# Changing a minibinder against a cystatin domain-containing protein

The target is a cystatin domain-containing protein from Percomorphaceae.

Target sequence: MLPLLLLATLGLGPAASSHHGRPMPGSPYDISKNSAAVQQAVLGAAHSFNSQSNDAFLFKPSAVLRAQQQVVRGIRYIVDFQISRTVCPKRNRTSDLDRCHLQPPGRLAQTFRCHLELWLIPWKPGRETLELQCRSHQQGPVLIQNHV

Starting binder sequence: MITLKNIDKDKIRNLLESAEYGTTPMGDPIKLIWVYDEETKEGFIIEAFFINKDGEPTEDLEEVGMIWVYKFNEDDELVAEKEFKSFKELLEA

Modelled complex:
Amino acid sequence: MLPLLLLATLGLGPAASSHHGRPMPGSPYDISKNSAAVQQAVLGAAHSFNSQSNDAFLFKPSAVLRAQQQVVRGIRYIVDFQISRTVCPKRNRTSDLDRCHLQPPGRLAQTFRCHLELWLIPWKPGRETLELQCRSHQQGPVLIQNHV
Amino acid sequence: MITLKNIDKDKIRNLLESAEYGTTPMGDPIKLIWVYDEETKEGFIIEAFFINKDGEPTEDLEEVGMIWVYKFNEDDELVAEKEFKSFKELLEA
Repeated sequence: MLPLLLLATLGLGPAASSHHGRPMPGSPYDISKNSAAVQQAVLGAAHSFNSQSNDAFLFKPSAVLRAQQQVVRGIRYIVDFQISRTVCPKRNRTSDLDRCHLQPPGRLAQTFRCHLELWLIPWKPGRETLELQCRSHQQGPVLIQNHV
Repeated sequence: MITLKNIDKDKIRNLLESAEYGTTPMGDPIKLIWVYDEETKEGFIIEAFFINKDGEPTEDLEEVGMIWVYKFNEDDELVAEKEFKSFKELLEA
């Protein structure tokens, strides 16, 4: 977990909002983590993750951490979210992740932090470009050892 | 060039009124909508910055002072972009 990165992003918001400068068109901006577009995007990313995974179980989105939208030759979504192992075996061939409960705390529980960039044309169904990078939450920062 | 003469302007108003707010890095409220012209096969993305002429937030669409429109051709390529200084100006496009 990288709590210092969250502090750095928080520092940008208050200082920036005190200026009434002219907004920059086409910039990335924050959108609701609960919007239908964001939920659809992270679900699509989870299906992509599962298709490339060698795990015995399916993963599903477990938390959206930040969501942004940008006009760049279409709409670009930039989403930081968590994906977590479920109790559904991958070989069951079900794709309804909503029915798959998360693994309980214990040896089978695992969560990745993912960064998604998705580019789409909103009036044409189907996603044209998806980039997904996920990494384990196993390593705390070096600063955790400051207690020792 | 951007013309919206084939686009129902009441539809644009309804979309902007019902859309959810986003937040720019500067903290300003923003909405994004899109419309598609089935006759010309052209798409339009509309960014409306809900700030008034004084640079202060507003929820009144008639007070919005900055609206950007992005035009896409039938091959979904961005071919034009234009700033409108008010919603009234946009309605006249």

Nothing here was measured: all structures and effects on binding are computed predictions.

## Trial 1: Leu32 to Arg, Phe72 to Leu

Q: What follows from changing these residues in the binder's second and fourth strands?

A: The variant scores far below the parent sequence (the best design so far) and cannot be placed reliably. Leu32 lay against target Tyr29 and Gln69, and Phe72 against target Arg73, Gly74 and Trp123. Adding charge at one contact or removing the ring at the other may spoil the fit.

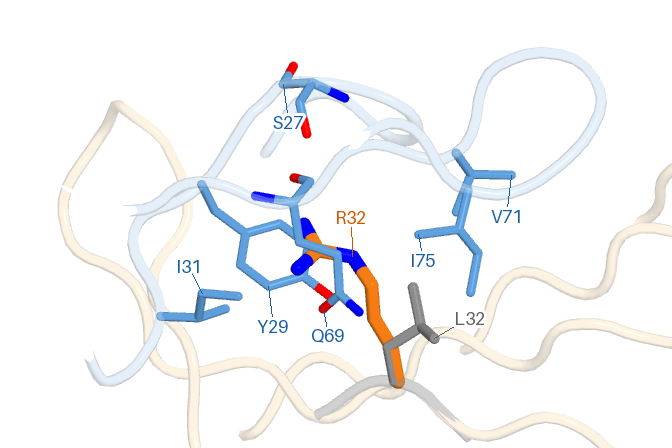
Leu32 to Arg near target Tyr29 and Gln69, with the old side chain gray, the new one orange and target residues blue. Here and below, any dashes link polar atoms that lie close in one sampled model; the text counts only contacts that most of the models share.

## Trial 2: Ile30 to Ser, Leu32 to Met

Q: How do these changes in the binder's second strand fare?

A: Predicted affinity decreases sharply, and the binding geometry becomes uncertain. Both original residues touched target Tyr29. Small, polar serine offers that ring little nonpolar surface, while methionine is more flexible than leucine; either could contribute.

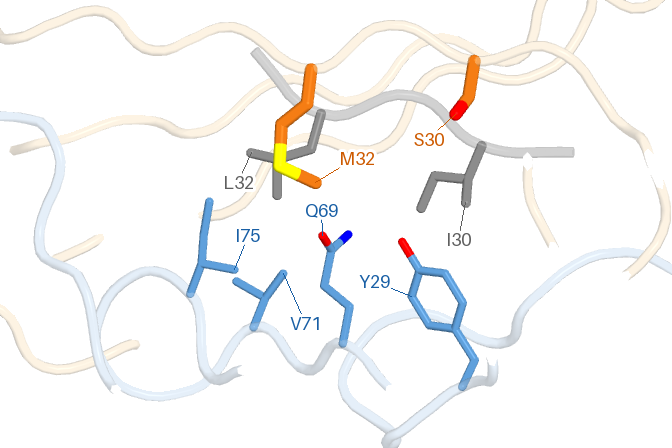
Ile30 to Ser and Leu32 to Met beside target Tyr29, Gln69, Val71 and Ile75.

## Trial 3: Tyr36 to Val, Glu83 to Tyr

Q: What do these changes in the binder's second and fifth strands do?

A: Computed binding goes down steeply, with no dependable arrangement of the chains. Tyr36 rested on target Trp123, which shorter valine may not reach. Glu83 formed a salt bridge with target Arg22, which neutral tyrosine cannot do.

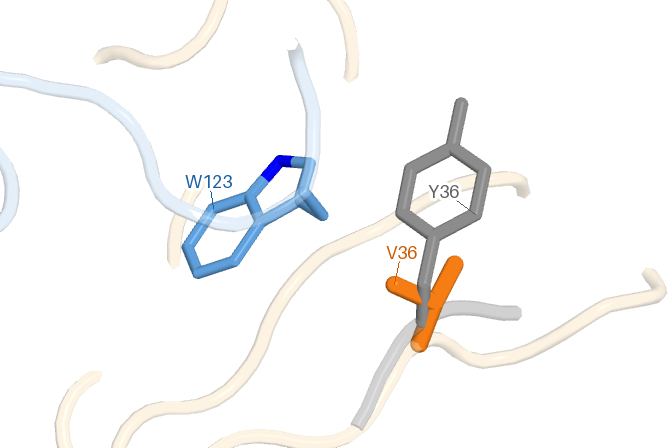
Tyr36 to Val beside target Trp123.

## Trial 4: Met26 to Trp, Tyr70 to Ile

Q: What happens when these binder loop and fourth-strand residues change?

A: The pair is computed to be highly unfavorable, leaving the binder's placement unclear. Met26 touched target His19, where tryptophan adds bulk. Tyr70 contacted target Val71 and hydrogen-bonded to the target's Gly26 backbone, using a hydroxyl that isoleucine lacks.

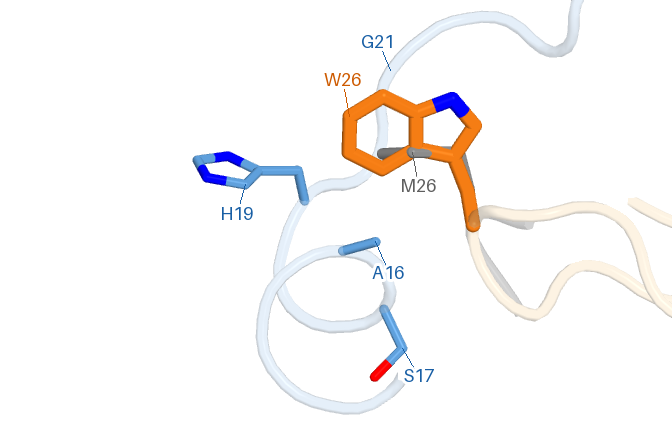
Met26 to Trp near target Ser17, His19 and Gly21.

## Trial 5: Asp28 to Trp, Glu47 to Ile

Q: How does replacing two acids in the binder's second and third strands turn out?

A: It scores below the parent sequence. Asp28 grazed target Gly21 and Pro23; in a shifted pose, Trp28 only brushes target Leu4 and Leu5. Ile47 keeps Glu47's contact with target Val71 but loses its hydrogen bond to the target's Gly26 backbone, a plausible cost. Binder Leu32 gains target Ile75, while binder Met26, Leu32 and Phe49 lose target His19, Tyr29 and Pro25, respectively.

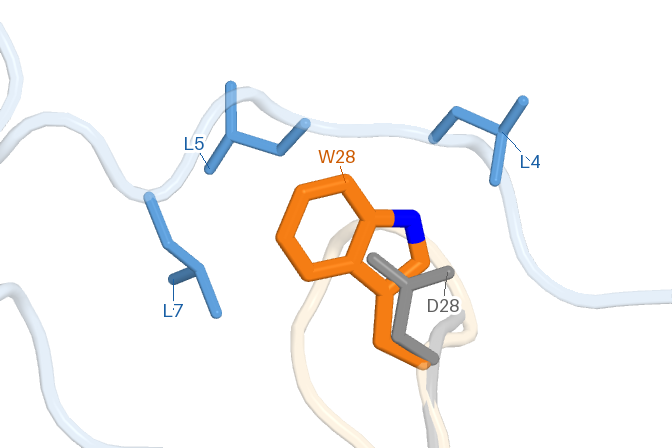
Asp28 to Trp near target Leu4, Leu5 and Leu7, with the old binder overlaid on the new pose.

## Trial 6: Ile51 to Leu, Tyr70 to Ala

Q: What comes of these changes in a binder loop and the fourth strand?

A: Predicted affinity decreases greatly, and no trustworthy complex emerges. Ile51 touched target Pro23, and leucine is chemically similar. Alanine is the more drastic change, removing the side chain that reached target Gly26 and Val71, though its effect is not isolated.

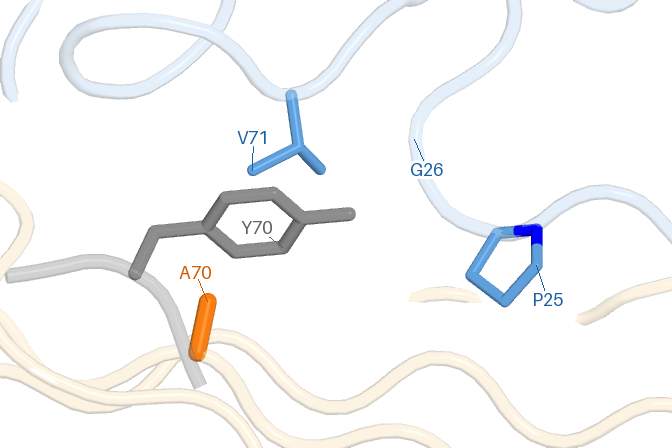
Tyr70 to Ala beside target Pro25, Gly26 and Val71.

## Trial 7: Leu32 to Ala, Glu47 to Asp

Q: What is the effect of shortening these side chains in the binder's second and third strands?

A: The design scores far below the parent sequence, with its docking unresolved. Alanine offers less surface to target Tyr29 and Gln69. Aspartate keeps the charge but may fall short of the target's Gly26 backbone.

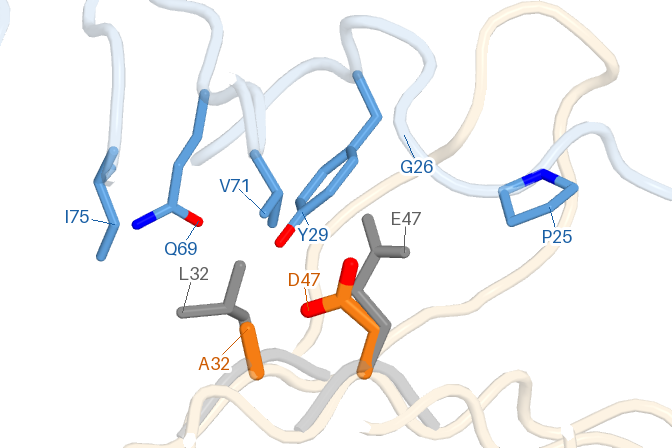
Leu32 to Ala and Glu47 to Asp near target Gly26, Tyr29, Gln69 and Val71.

## Trial 8: Gly22 to Ile, Trp68 to Val

Q: How do these changes in the binder's first and fourth strands fare?

A: Computed binding goes down sharply, and the model finds no convincing placement. Gly22 lightly touched target Tyr29, Asp30 and Ile31, where a branched side chain might not fit. Valine also removes the broad ring that Trp68 laid against target Pro25.

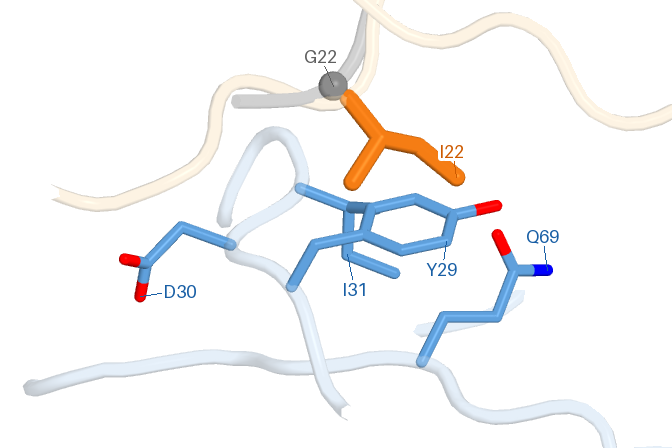
Gly22 to Ile beside target Tyr29, Asp30 and Ile31.

## Trial 9: Glu20 to Gln, Gly22 to Ile

Q: What follows from changing these binder loop and first-strand residues?

A: The combination is computed to be very unfavorable, again without a reliable pose. Glu20 only skimmed target Ser32 and Ser35, and glutamine keeps its size while dropping the charge. The change shared with trial 8 suggests crowding at binder position 22, but it is never tested alone.

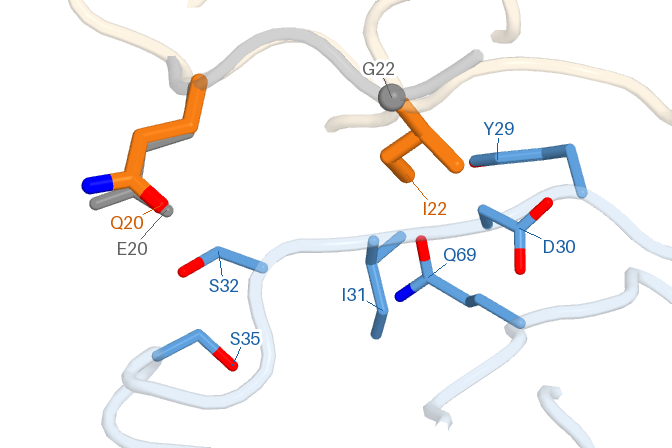
Glu20 to Gln and Gly22 to Ile near target Tyr29, Asp30, Ile31, Ser32 and Ser35.

## Trial 10: Tyr21 to Phe, Thr23 to Ile

Q: What happens when these binder loop and first-strand residues each lose a hydroxyl?

A: Predicted affinity increases greatly, and both changes enter the parent sequence. Neither Tyr21 nor Phe21 holds a steady target contact. Ile23 keeps Thr23's backbone-to-backbone hydrogen bond with target Asp30. The pose shifts, separating binder Leu32 from target Tyr29 and breaking the bond from binder Glu74's backbone to target Lys124. These contacts do not explain the gain, and neither change can be credited alone.

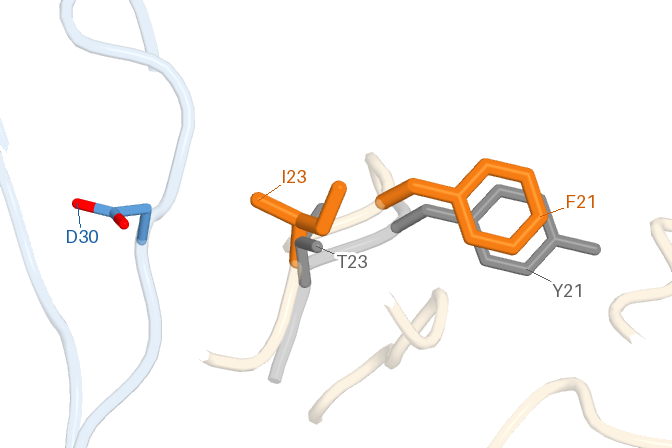
Tyr21 to Phe and Thr23 to Ile, shown with target Asp30.

## Trial 11: Met26 to Ile, Trp34 to Ile

Q: How does the binder fare with isoleucine at these loop and second-strand positions?

A: Computed binding is about unchanged, so the parent sequence stays. Met26 grazed target His20, and Ile26 grazes target Gly21. Ile34 retains Trp34's contacts with target Pro122 and Trp123 and adds target Ile75, while binder Leu32 loses target Gln69. This nonpolar patch apparently does not require a ring at binder position 34.

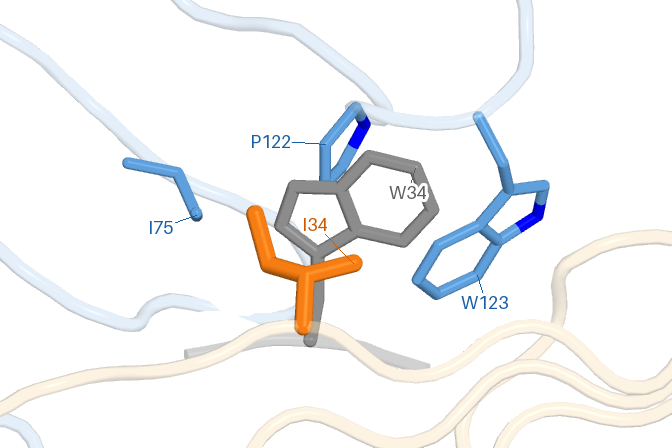
Trp34 to Ile beside target Ile75, Pro122 and Trp123.

## Trial 12: Ile23 to Met, Phe72 to Leu

Q: What do these changes in the binder's first and fourth strands do?

A: The variant scores far below the parent sequence and adopts a different pose. Met23 has no steady target contact, losing the backbone bond to target Asp30. Phe72 nestled against target Arg73, Gly74, Ile121 and Trp123, whereas Leu72 merely brushes target Arg22. Losing either the ring or the strand-favoring beta branch shared by threonine and isoleucine could be responsible.

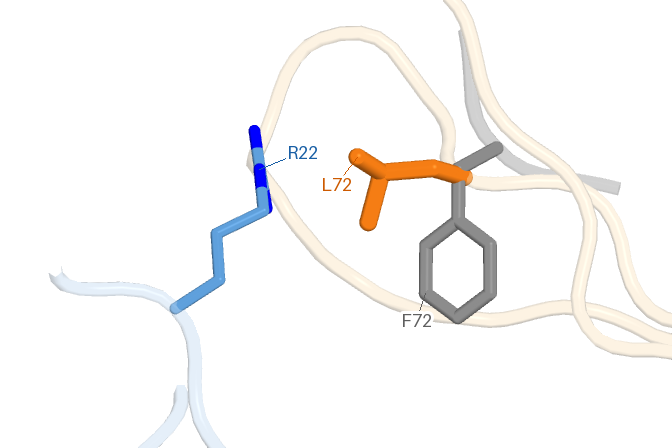
Phe72 to Leu and target Arg22, with the old binder overlaid on the new pose.

## Trial 13: Leu32 to His, Trp34 to Tyr

Q: What comes of these changes in the binder's second strand?

A: Predicted affinity decreases steeply, and the complex is too uncertain to interpret. Leu32 touched target Gln69 and Ile75, and Trp34 touched target Pro122 and Trp123. Both replacements bring polar groups toward a largely nonpolar surface, which may suit them poorly.

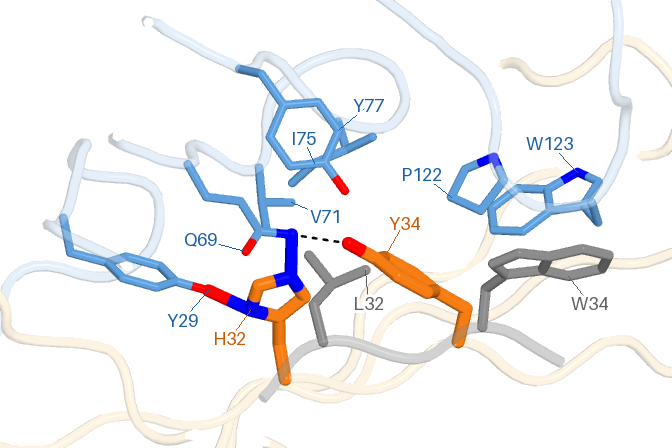
Leu32 to His and Trp34 to Tyr near target Gln69, Ile75, Pro122 and Trp123.

## Trial 14: Glu20 to Ser, Tyr36 to Gln

Q: How do these changes in a binder loop and the second strand turn out?

A: They are computed to be strongly unfavorable, and the pose shifts. In the current parent sequence, Glu20 hydrogen-bonds to target Ser32; shorter Ser20 makes no lasting contact. Gln36 still touches target Trp123, but may cover it less well than tyrosine's ring.

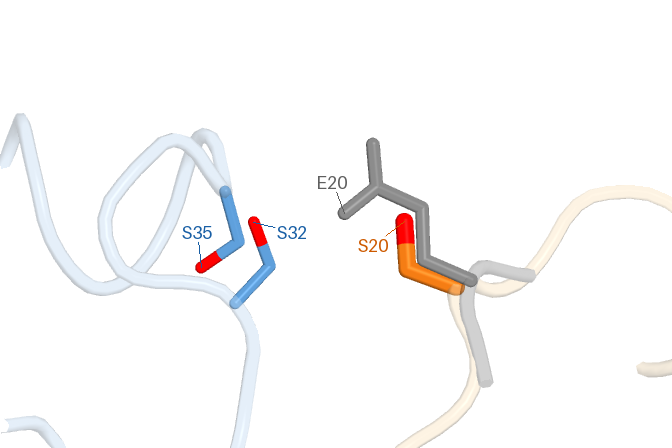
Glu20 to Ser near target Ser32 and Ser35.

## Trial 15: Tyr70 to Ala, Phe72 to Tyr

Q: What is the effect of these changes in the binder's fourth strand?

A: Computed binding goes down by a wide margin. Ala70 loses both target Gly26 and Val71. Tyr72 keeps target Arg73 and Trp123, loses target Ile121, and hydrogen-bonds to the target's Gly74 backbone. Binder Glu20 and Pro25 gain contacts with target Ser35 and Tyr29, respectively, and binder Lys85 no longer sits near like-charged target Arg22. These apparent benefits may not offset the loss of Tyr70.

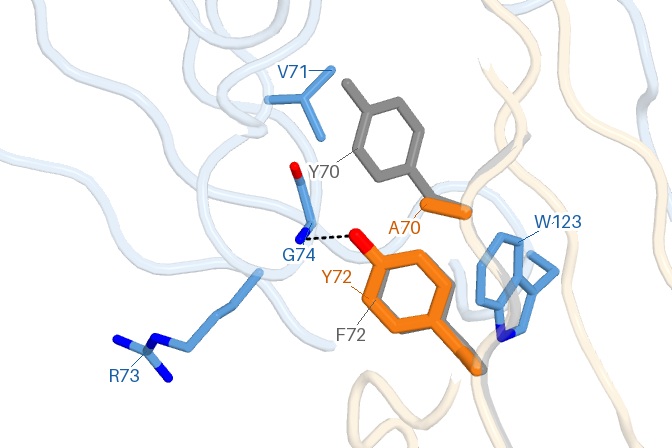
Tyr70 to Ala and Phe72 to Tyr near target Val71, Arg73, Gly74 and Trp123.

## Trial 16: Ile30 to Val, Asp76 to Phe

Q: What follows from changing these binder second-strand and loop residues?

A: The design scores above the parent sequence, and both changes are kept. Val30 still touches target Tyr29. Asp76 formed salt bridges with target Lys124 and Arg127 and a hydrogen bond with target Trp123. Phe76 gives these up but lies against target Ile121, Trp123 and Lys124, while binder Leu32 gains target Val71. Added nonpolar contact may outweigh exposed charge pairs, though the two changes are not tested separately.

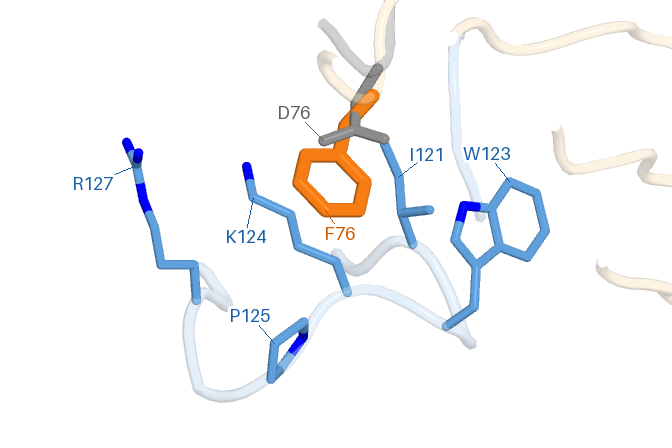
Asp76 to Phe beside target Ile121, Trp123, Lys124 and Arg127.

## The resulting design

The best design carries Tyr21 to Phe, Thr23 to Ile, Ile30 to Val and Asp76 to Phe. It scores far above the start, with a confidently predicted interface.

Final binder sequence: MITLKNIDKDKIRNLLESAEFGITPMGDPVKLIWVYDEETKEGFIIEAFFINKDGEPTEDLEEVGMIWVYKFNEDFELVAEKEFKSFKELLEA

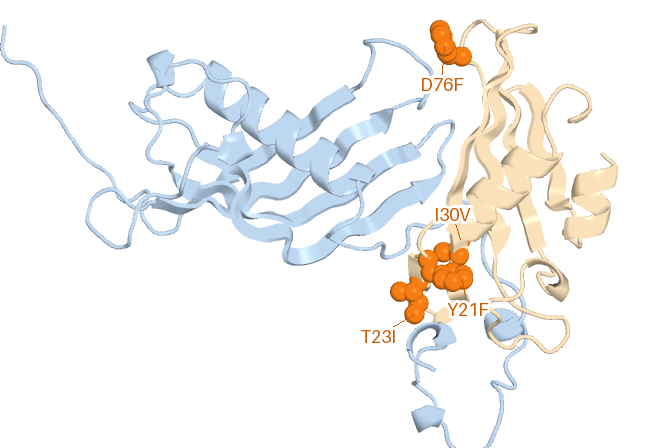
The whole final complex, with the target pale blue, the binder pale orange and changed side chains as orange spheres.

## What this target wants from a binder

The predictions favor broad nonpolar coverage of the target's Ile121 to Lys124 loop and its strand residues Val71 and Ile75. Binder Leu32, Trp34, Tyr36, Ile45, Tyr70, Phe72 and Phe76 supply it, with isoleucine apparently tolerated at position 34. Binder Phe49 and Trp68 set rings against target Pro25, and binder Val30 provides a compact contact with target Tyr29.

The favored design also has polar anchors: the backbone of beta-branched binder Ile23 pairs with target Asp30, binder Glu47 reaches the target's Gly26 backbone, and binder Glu83 meets target Arg22.

The predictions argue against adding bulk at binder Gly22, replacing binder Leu32, shortening or neutralizing binder Glu47, and removing the rings at binder positions 36, 68, 70 and 72. Because every trial pairs two changes, these single-position preferences remain inferences.